# Reading an antibody interface with an archaeal DUF4258 protein

The target is a DUF4258 domain-containing protein from an uncultured archaeon, possibly a single domain of it: MKIIFTNHAKVKFKILERHGFKITEDHIKETVENPASKTHGRKDRLIMQRPFDDTHMLRVICEVESNDNVKVIMFYPARRDRYEN

The starting binder is an antibody Fv: VH: EVQLVESGPALVKPTQTLTLTCSFSGFSLSTSGVYVSWIRQPPGKALEWLALIDVSSDDNYITYSSSLKTRLTISKDTSKSQVVLTMTNMDPVDTATYYCARTLYVSDAFYFIFDLWGRGTLVTVSS VL: QPVLTQPPSASGTPGQRVTISCSGSSSFDSGVEISWYQQVPGTAPKLLIYGNSERPSGVPDRFSGSKSATSASLAISGLQSEDEADYYCAALDVFDSDTMVFGGGTKLTVL

Predicted complex (target, then binder):
Amino acid sequence: MKIIFTNHAKVKFKILERHGFKITEDHIKETVENPASKTHGRKDRLIMQRPFDDTHMLRVICEVESNDNVKVIMFYPARRDRYEN
Amino acid sequence: EVQLVESGPALVKPTQTLTLTCSFSGFSLSTSGVYVSWIRQPPGKALEWLALIDVSSDDNYITYSSSLKTRLTISKDTSKSQVVLTMTNMDPVDTATYYCARTLYVSDAFYFIFDLWGRGTLVTVSS
Amino acid sequence: QPVLTQPPSASGTPGQRVTISCSGSSSFDSGVEISWYQQVPGTAPKLLIYGNSERPSGVPDRFSGSKSATSASLAISGLQSEDEADYYCAALDVFDSDTMVFGGGTKLTVL
């Protein structure tokens, strides 16, 4: 399995760091390889997510390509308290 | 006082390129997390977000509506406190009121809110 | 296929409580935060609610927001004639590279 980033996804590492979230390629890889949850959605895309810190989940939106490459479309930190019913 | 003002032509012919300018004042560009968006609204119809650009830093964070991306270009001139939207190949279905809006990043999550809007400018696309 | 769906209209009489729903696709879960905008006819939209339930300064507390995993709700208590307006929910479309989307809007009539 090879993880590929879109140009949009590559830009997000720096933008999120400016807003206080240091998210690395290793965080993305861990989330894609060992998601705490995996949801199918629109455009043949998946949400894979995993706890990032005490207050946030890391959400990774991706496509699985025919050669088992995983293309990262975007990712963002989501507040964990928004997971309450 | 904080405000945004849209300017541009009231009438555009089909196939022409629309250029709109958003002039903003009264908010600091050195404050992190400030963006400007363009949103349009056809007469009697829903709001449609078009594009967003970071105006608070030298970074070029820009996003576009995916359905209109090939027709849109957004840029900024922070020395003039302006954001410019260009939309190519205009069609009568593009007739709408075009708004610019101050857009804030919400600091402990990744999403945007449109907390201050201009009055809008009506653009009619007609022969 | 709209990402966010709102009823096209709602109505109430002065003093009543009215709710306006905003529902998403199966991907509209607790990781997506909602904002609401009020548009009085002939005017620009105004931010009413953000972060599912937060009111900006100057918005009366008779406006409230809530969200479950698949839907969000704007409630207006003590309905007044000036509340007659169009109401839009908005959110990030997580499947579309940081695009913002609006619901189709709800026209509220005060009878």

The site is rich in positive charge. One target helix presents His8, Lys12, Ile15, Arg18 and His19, mostly to the heavy chain. The light chain covers strands bearing target Arg42, Ile47, Arg59 and Tyr76, and both chains reach target Arg79. Numbering runs sequentially along each chain and follows no antibody scheme.

Every structure and binding outcome here is computed, not measured. Each trial alters the best design so far, called the template.

## Around the target's helix and strands

Trial 1 puts phenylalanine in place of heavy-chain Tyr35, alanine in place of heavy-chain Asp108 and aspartate in place of light-chain Gly31. The tyrosine hydrogen-bonds to target His19, the original aspartate engages target His56 and Arg79, and the glycine makes a backbone hydrogen bond to target Tyr76. The variant's predicted affinity is far lower than the template's. Those contacts disappear, although light-chain Asp31 gains a salt bridge to target Arg59 and a hydrogen bond to target Tyr83. The losses may outweigh the gains, but no single change can be blamed.

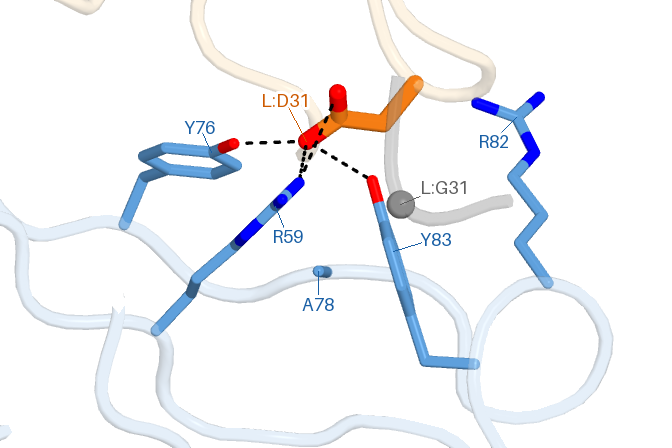
Aspartate in place of light-chain Gly31 near target Arg59, Tyr76 and Tyr83, with the old residue gray, the new one orange and the target blue. Each close-up shows one of several predicted models, with close polar atoms joined by dashes; the text follows the consensus of the predictions, so the two can differ.

Trial 2 puts valine in place of light-chain Gly51, which grazes target Arg79, and tryptophan in place of light-chain Phe95, which lies against target Gly41, Arg42, Arg45 and Ile47. Placed in the template, the pair shifts predicted binding unfavorably. The tryptophan spreads onto target Thr39, His40 and Leu46, while light-chain Val94 loses target Ile61. The larger ring may cover more surface at the expense of its neighbor's fit.

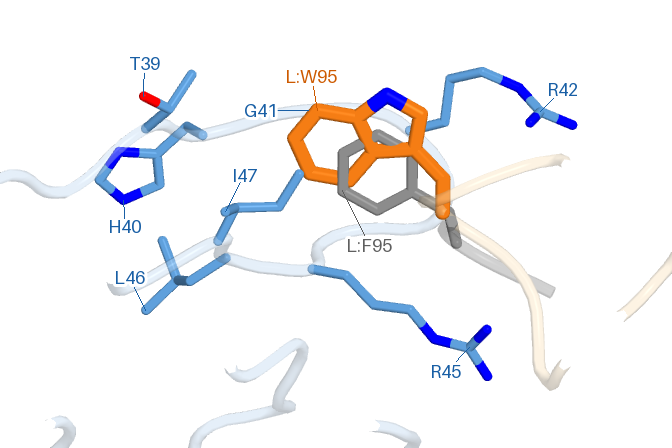
Tryptophan in place of light-chain Phe95, beside target Gly41, Arg42, Arg45 and Ile47.

Trial 3 combines phenylalanine in place of heavy-chain Tyr35, glutamate in place of light-chain Asp29 and valine in place of light-chain Asp98. The old residues bond to target His19, to target Arg59, and to target His8 and Lys12, respectively. This binder is expected to bind far less avidly than the template. The phenylalanine and valine find target Ile15 and Met74, but those polar bonds are gone, plausibly at a cost. Even glutamate, which keeps the charge, fails to keep the salt bridge.

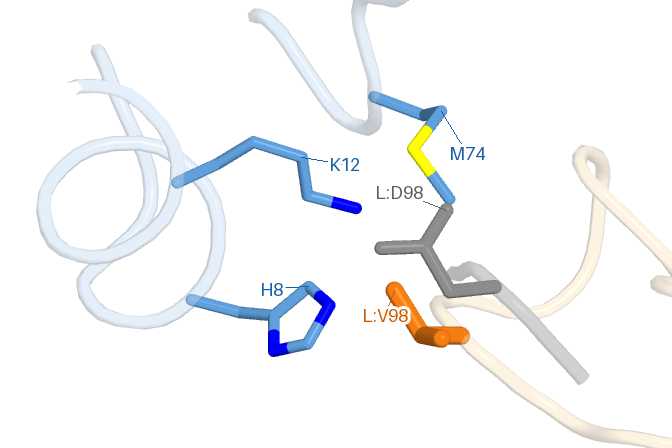
Valine in place of light-chain Asp98, with target His8, Lys12 and Met74.

Trial 4 puts histidine in place of heavy-chain Tyr111, which only brushes target Arg79. If this change is introduced, binding is predicted to stay about the same, so the template stands. The histidine finds no lasting partner, suggesting a peripheral position. The bond from light-chain Gly31 to target Tyr76 also lapses without evident penalty.

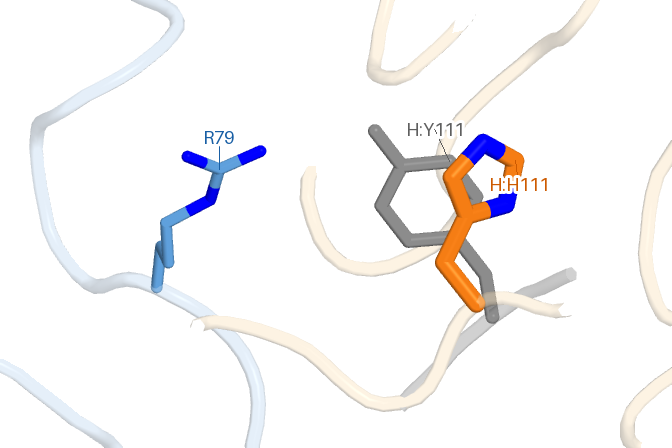
Histidine in place of heavy-chain Tyr111, near target Arg79.

Trial 5 puts alanine in place of heavy-chain Gly33, serine in place of light-chain Asp29 and isoleucine in place of light-chain Asp93. The glycine skims target His19, and the aspartates pair with target Arg59 and Arg42. The computed call is unfavorable. None of the new residues makes firm contact, and heavy-chain Asp59 also loses its salt bridge to target Arg18. Poorer charge pairing with this basic surface is a likely cause.

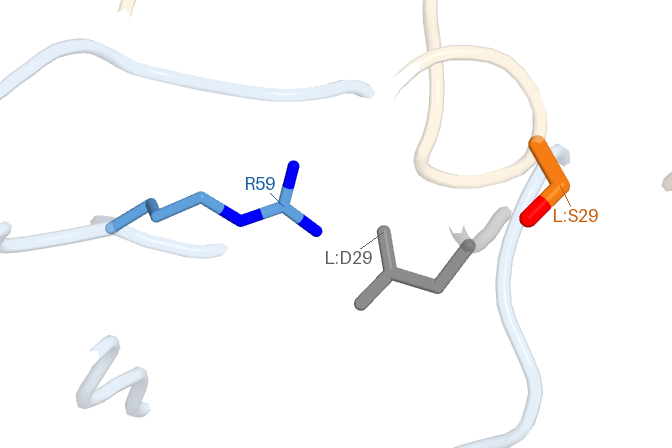
Serine in place of light-chain Asp29, near target Arg59.

Trial 6 puts tyrosine in place of light-chain Gly31, the backbone partner of target Tyr76. Should it be adopted, the target is predicted to be held about equally tightly. The ring reaches target Gln49, Met57, Arg59 and the stretch from Ala78 to Asp81. There is apparently room here, but the added contacts bring no clear gain, and glycine stays.

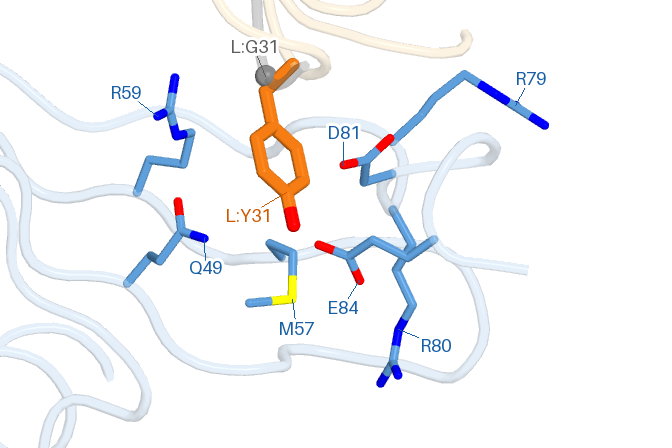
Tyrosine in place of light-chain Gly31, among target Gln49, Met57, Arg59 and Arg79.

## The heavy-chain loops near target Ile15 and Arg18

Trial 7 puts asparagine in place of heavy-chain Ser56, which lies at the fringe of target Arg18. Predicted affinity is about the same as the template's, and the change is not kept. Asparagine makes equally marginal contact, so one small polar residue seems to serve as well as the other.

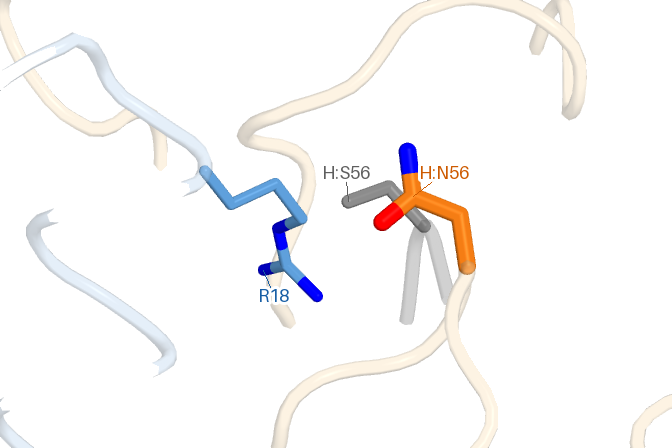
Asparagine in place of heavy-chain Ser56, beside target Arg18.

Trial 8 puts phenylalanine in place of heavy-chain Tyr35, the partner of target His19, and proline in place of heavy-chain Val106, which has no stable contact. Together they shift predicted binding favorably, and the variant becomes the template. Neither new side chain holds the target steadily. However, heavy-chain Tyr105 now meets target Ile15 and Leu16, and heavy-chain Phe110 meets target Met74. Proline restricts the backbone and may settle the CDR-H3 loop into a better packing shape, though it is not tested alone.

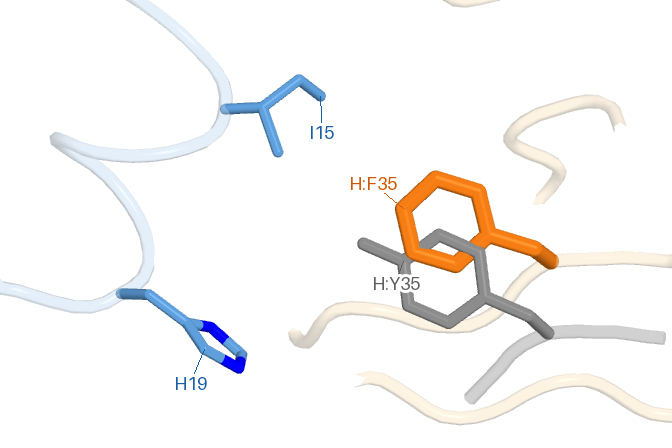
Phenylalanine in place of heavy-chain Tyr35, near target Ile15 and His19.

Trial 9 puts lysine in place of heavy-chain Ser57, which hydrogen-bonds to target Arg18, and leucine in place of light-chain Phe95, which rests on target Gly41, Arg42 and Ile47. The binder is expected to bind much less avidly. Leucine retains those contacts and adds target Ile61, whereas lysine loses the hydrogen bond. A positive charge beside an arginine is one suspect, and losing the flat aromatic ring may also matter.

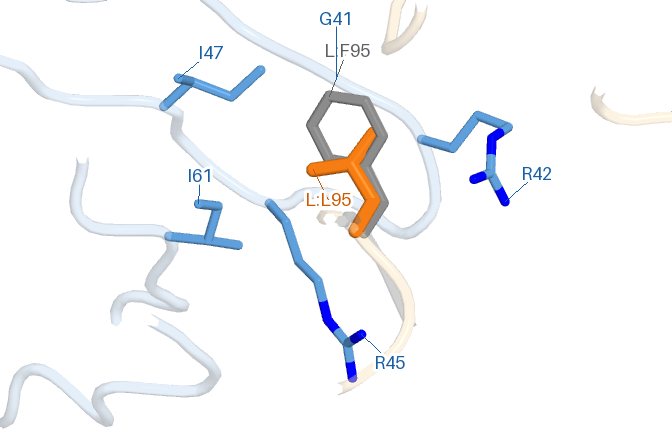
Leucine in place of light-chain Phe95, with target Gly41, Arg42, Ile47 and Ile61.

Trial 10 puts isoleucine in place of heavy-chain Asp59, which forms a salt bridge with target Arg18. With this change, binding is predicted to improve, and it is carried forward. Isoleucine lies against target Lys14 and Ile15, while heavy-chain Ser56 picks up a hydrogen bond to target Arg18. The position probably suits nonpolar packing, and the arginine, still paired with heavy-chain Asp54, can apparently spare a partner.

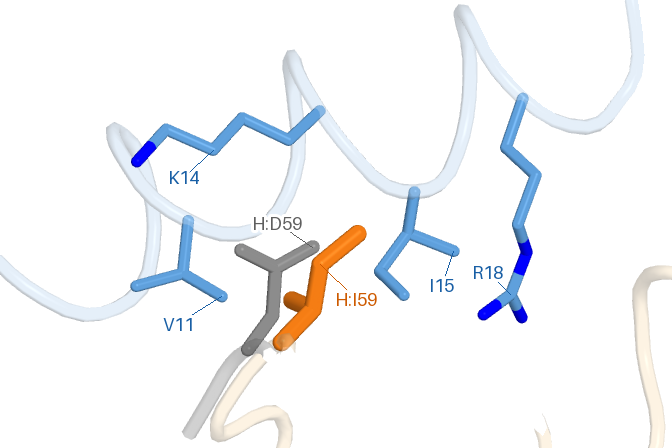
Isoleucine in place of heavy-chain Asp59, with target Val11, Lys14, Ile15 and Arg18.

## CDR-H3, CDR-L1 and their surroundings

Trial 11 puts glutamate in place of heavy-chain Ser107, asparagine in place of heavy-chain Asp108 and glycine in place of light-chain Ser30. The first old residue grazes target His19 and Phe21, the second engages target His56 and Arg79, and the third touches target Tyr83. The computed call is favorable, and all three enter the template. Asparagine keeps the backbone bond to target His56 without the salt bridge, while glutamate and glycine make only faint contact. Heavy-chain Ala109 gains a backbone bond to target His19 and leans on target Arg79. The loop may sit better, but the credit cannot be divided.

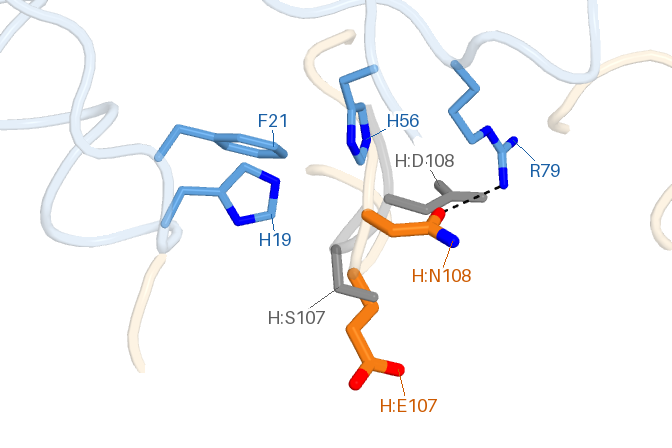
Asparagine in place of heavy-chain Asp108 and glutamate in place of heavy-chain Ser107, near target His19, Phe21, His56 and Arg79.

Trial 12 puts serine in place of heavy-chain Ala109, which contacts target His19 and Arg79, and arginine in place of light-chain Gly31, which bonds to target Tyr76. Should both be adopted, the target is expected to be held far more weakly. No reliable binding arrangement emerges, so there are no new contacts to interpret. Repulsion between the added arginine and nearby target Arg59 is only a possibility.

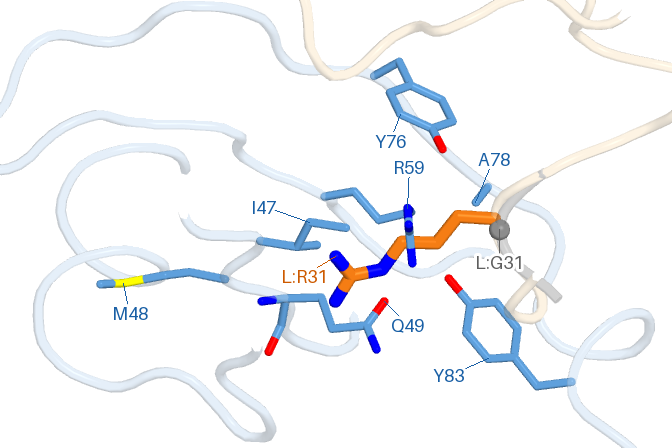
Arginine in place of light-chain Gly31, overlaid on the template's pose near target Gln49, Arg59 and Tyr76.

Trial 13 puts leucine in place of heavy-chain Tyr105, serine in place of light-chain Gly30 and tyrosine in place of light-chain Gly31. The old tyrosine covers target Ile15 and His19, the first glycine skims target Arg82 and Tyr83, and the second bonds to target Tyr76. Predicted affinity is essentially unchanged, and the template stays. Leucine keeps target His19, serine touches target Tyr83, and the new tyrosine hydrogen-bonds to target Gln49 and packs nearby. Again, filling this space seems to add little.

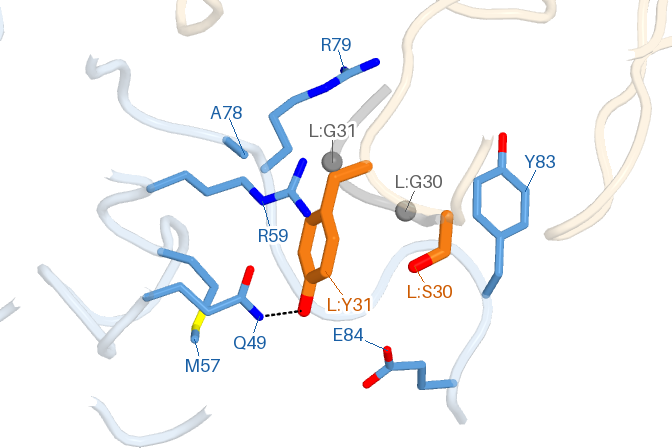
Tyrosine in place of light-chain Gly31 and serine in place of light-chain Gly30, with target Gln49, Met57, Arg59 and Tyr83.

Trial 14 isolates leucine in place of heavy-chain Tyr105, the ring over target Ile15 and His19. This leaves modelled binding about where it was and is not retained. Leucine holds only the histidine, but heavy-chain Phe35 and Asp54 now touch target Ile15, perhaps compensating.

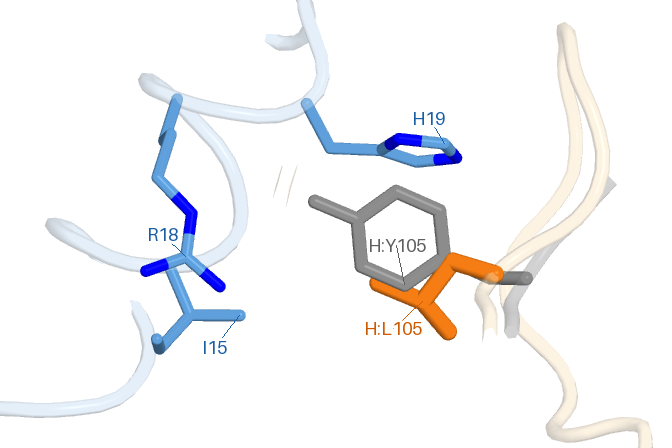
Leucine in place of heavy-chain Tyr105, beside target Ile15, Arg18 and His19.

Trial 15 puts glutamate in place of heavy-chain Ile59, serine in place of heavy-chain Glu107 and glycine in place of heavy-chain Asn108. The old residues respectively cover target Lys14 and Ile15, brush target His19 and bond to target His56. The binder is predicted to bind far less avidly. The new glutamate pairs with target Lys14, but the nonpolar packing goes, and the serine and glycine make little or no contact. Backbone bonds to target His19, His56 and Tyr76 vanish. Lost packing and a more flexible CDR-H3 could both contribute.

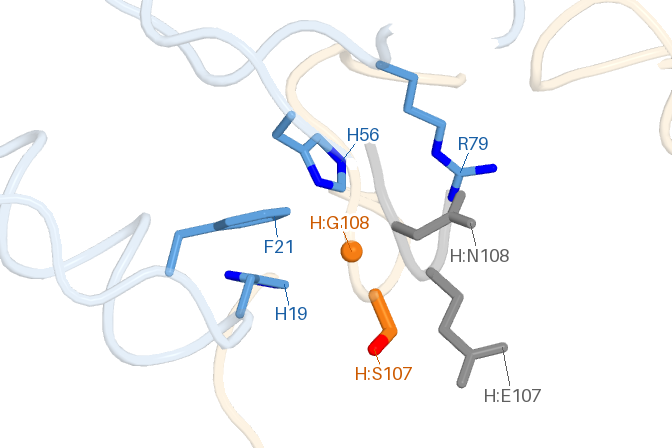
Glycine in place of heavy-chain Asn108 and serine in place of heavy-chain Glu107, near target His19, Phe21, His56 and Arg79.

Trial 16 puts isoleucine in place of heavy-chain Ser56, serine in place of heavy-chain Ala109 and asparagine in place of light-chain Asp29. Their target partners are, in turn, Arg18, both His19 and Arg79, and Arg59. If these changes are introduced, binding is predicted to weaken greatly. Isoleucine loses the hydrogen bond, serine keeps only its backbone bond to target His19, and asparagine cannot form the salt bridge. Loosening the hold on several target arginines at once probably explains the drop.

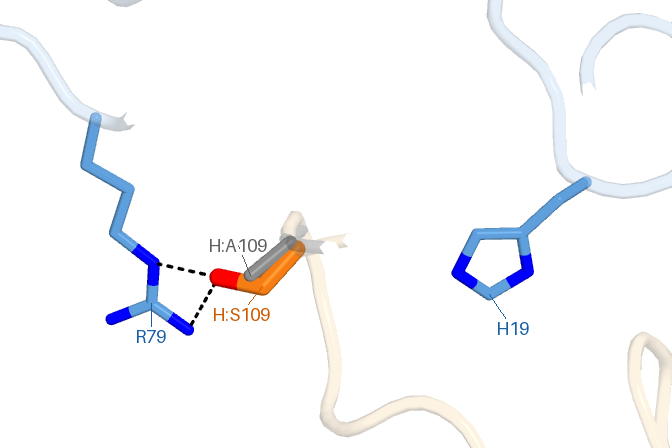
Serine in place of heavy-chain Ala109, with target His19 and Arg79.

## The whole interface

The best design is the template from trial 11, predicted to bind far better than the start. It carries heavy-chain Phe35, Ile59, Pro106, Glu107 and Asn108, plus light-chain Gly30.

Its sequence is: VH: EVQLVESGPALVKPTQTLTLTCSFSGFSLSTSGVFVSWIRQPPGKALEWLALIDVSSDINYITYSSSLKTRLTISKDTSKSQVVLTMTNMDPVDTATYYCARTLYPENAFYFIFDLWGRGTLVTVSS VL: QPVLTQPPSASGTPGQRVTISCSGSSSFDGGVEISWYQQVPGTAPKLLIYGNSERPSGVPDRFSGSKSATSASLAISGLQSEDEADYYCAALDVFDSDTMVFGGGTKLTVL

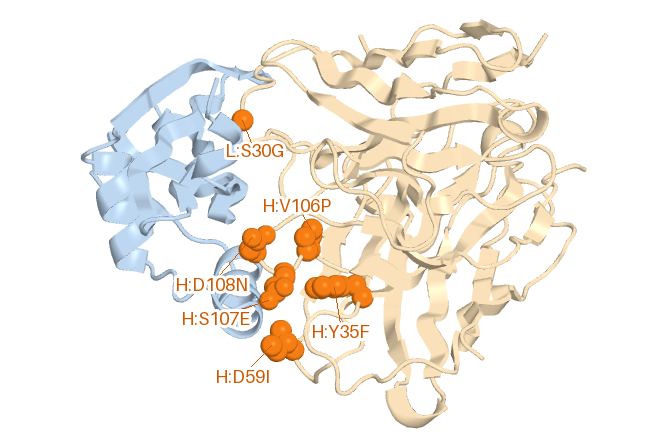
The final complex, with the target pale blue, the binder pale orange and side chains that differ from the start as orange spheres.

Along the target helix, the predictions favor nonpolar packing. Heavy-chain Ile59 is the only improvement isolated by a single change, and it joins heavy-chain Tyr61, Tyr105 and Phe110 around target Ile15. Heavy-chain Asp54, Ser56 and Ser57 give target Arg18 acidic and small polar partners. The favored CDR-H3, with heavy-chain Pro106, Asn108 and Ala109, makes backbone bonds to target His19 and His56.

On the light chain, the predictions favor keeping Val94 and Phe95 against the target's strands, with acids facing its positive charges. Light-chain Asp29, Asp93, Asp96 and Asp98 pair with target Arg59, Arg42, Lys43 and Lys12, and light-chain Glu33 pairs with target Arg79 and Arg82.

The predictions argue against stripping those acids, adding positive charge near the target's arginines, resizing light-chain Phe95 or loosening CDR-H3, although each warning comes from combined changes. Extra contact alone, as with tyrosine at light-chain position 31, brings no clear predicted benefit.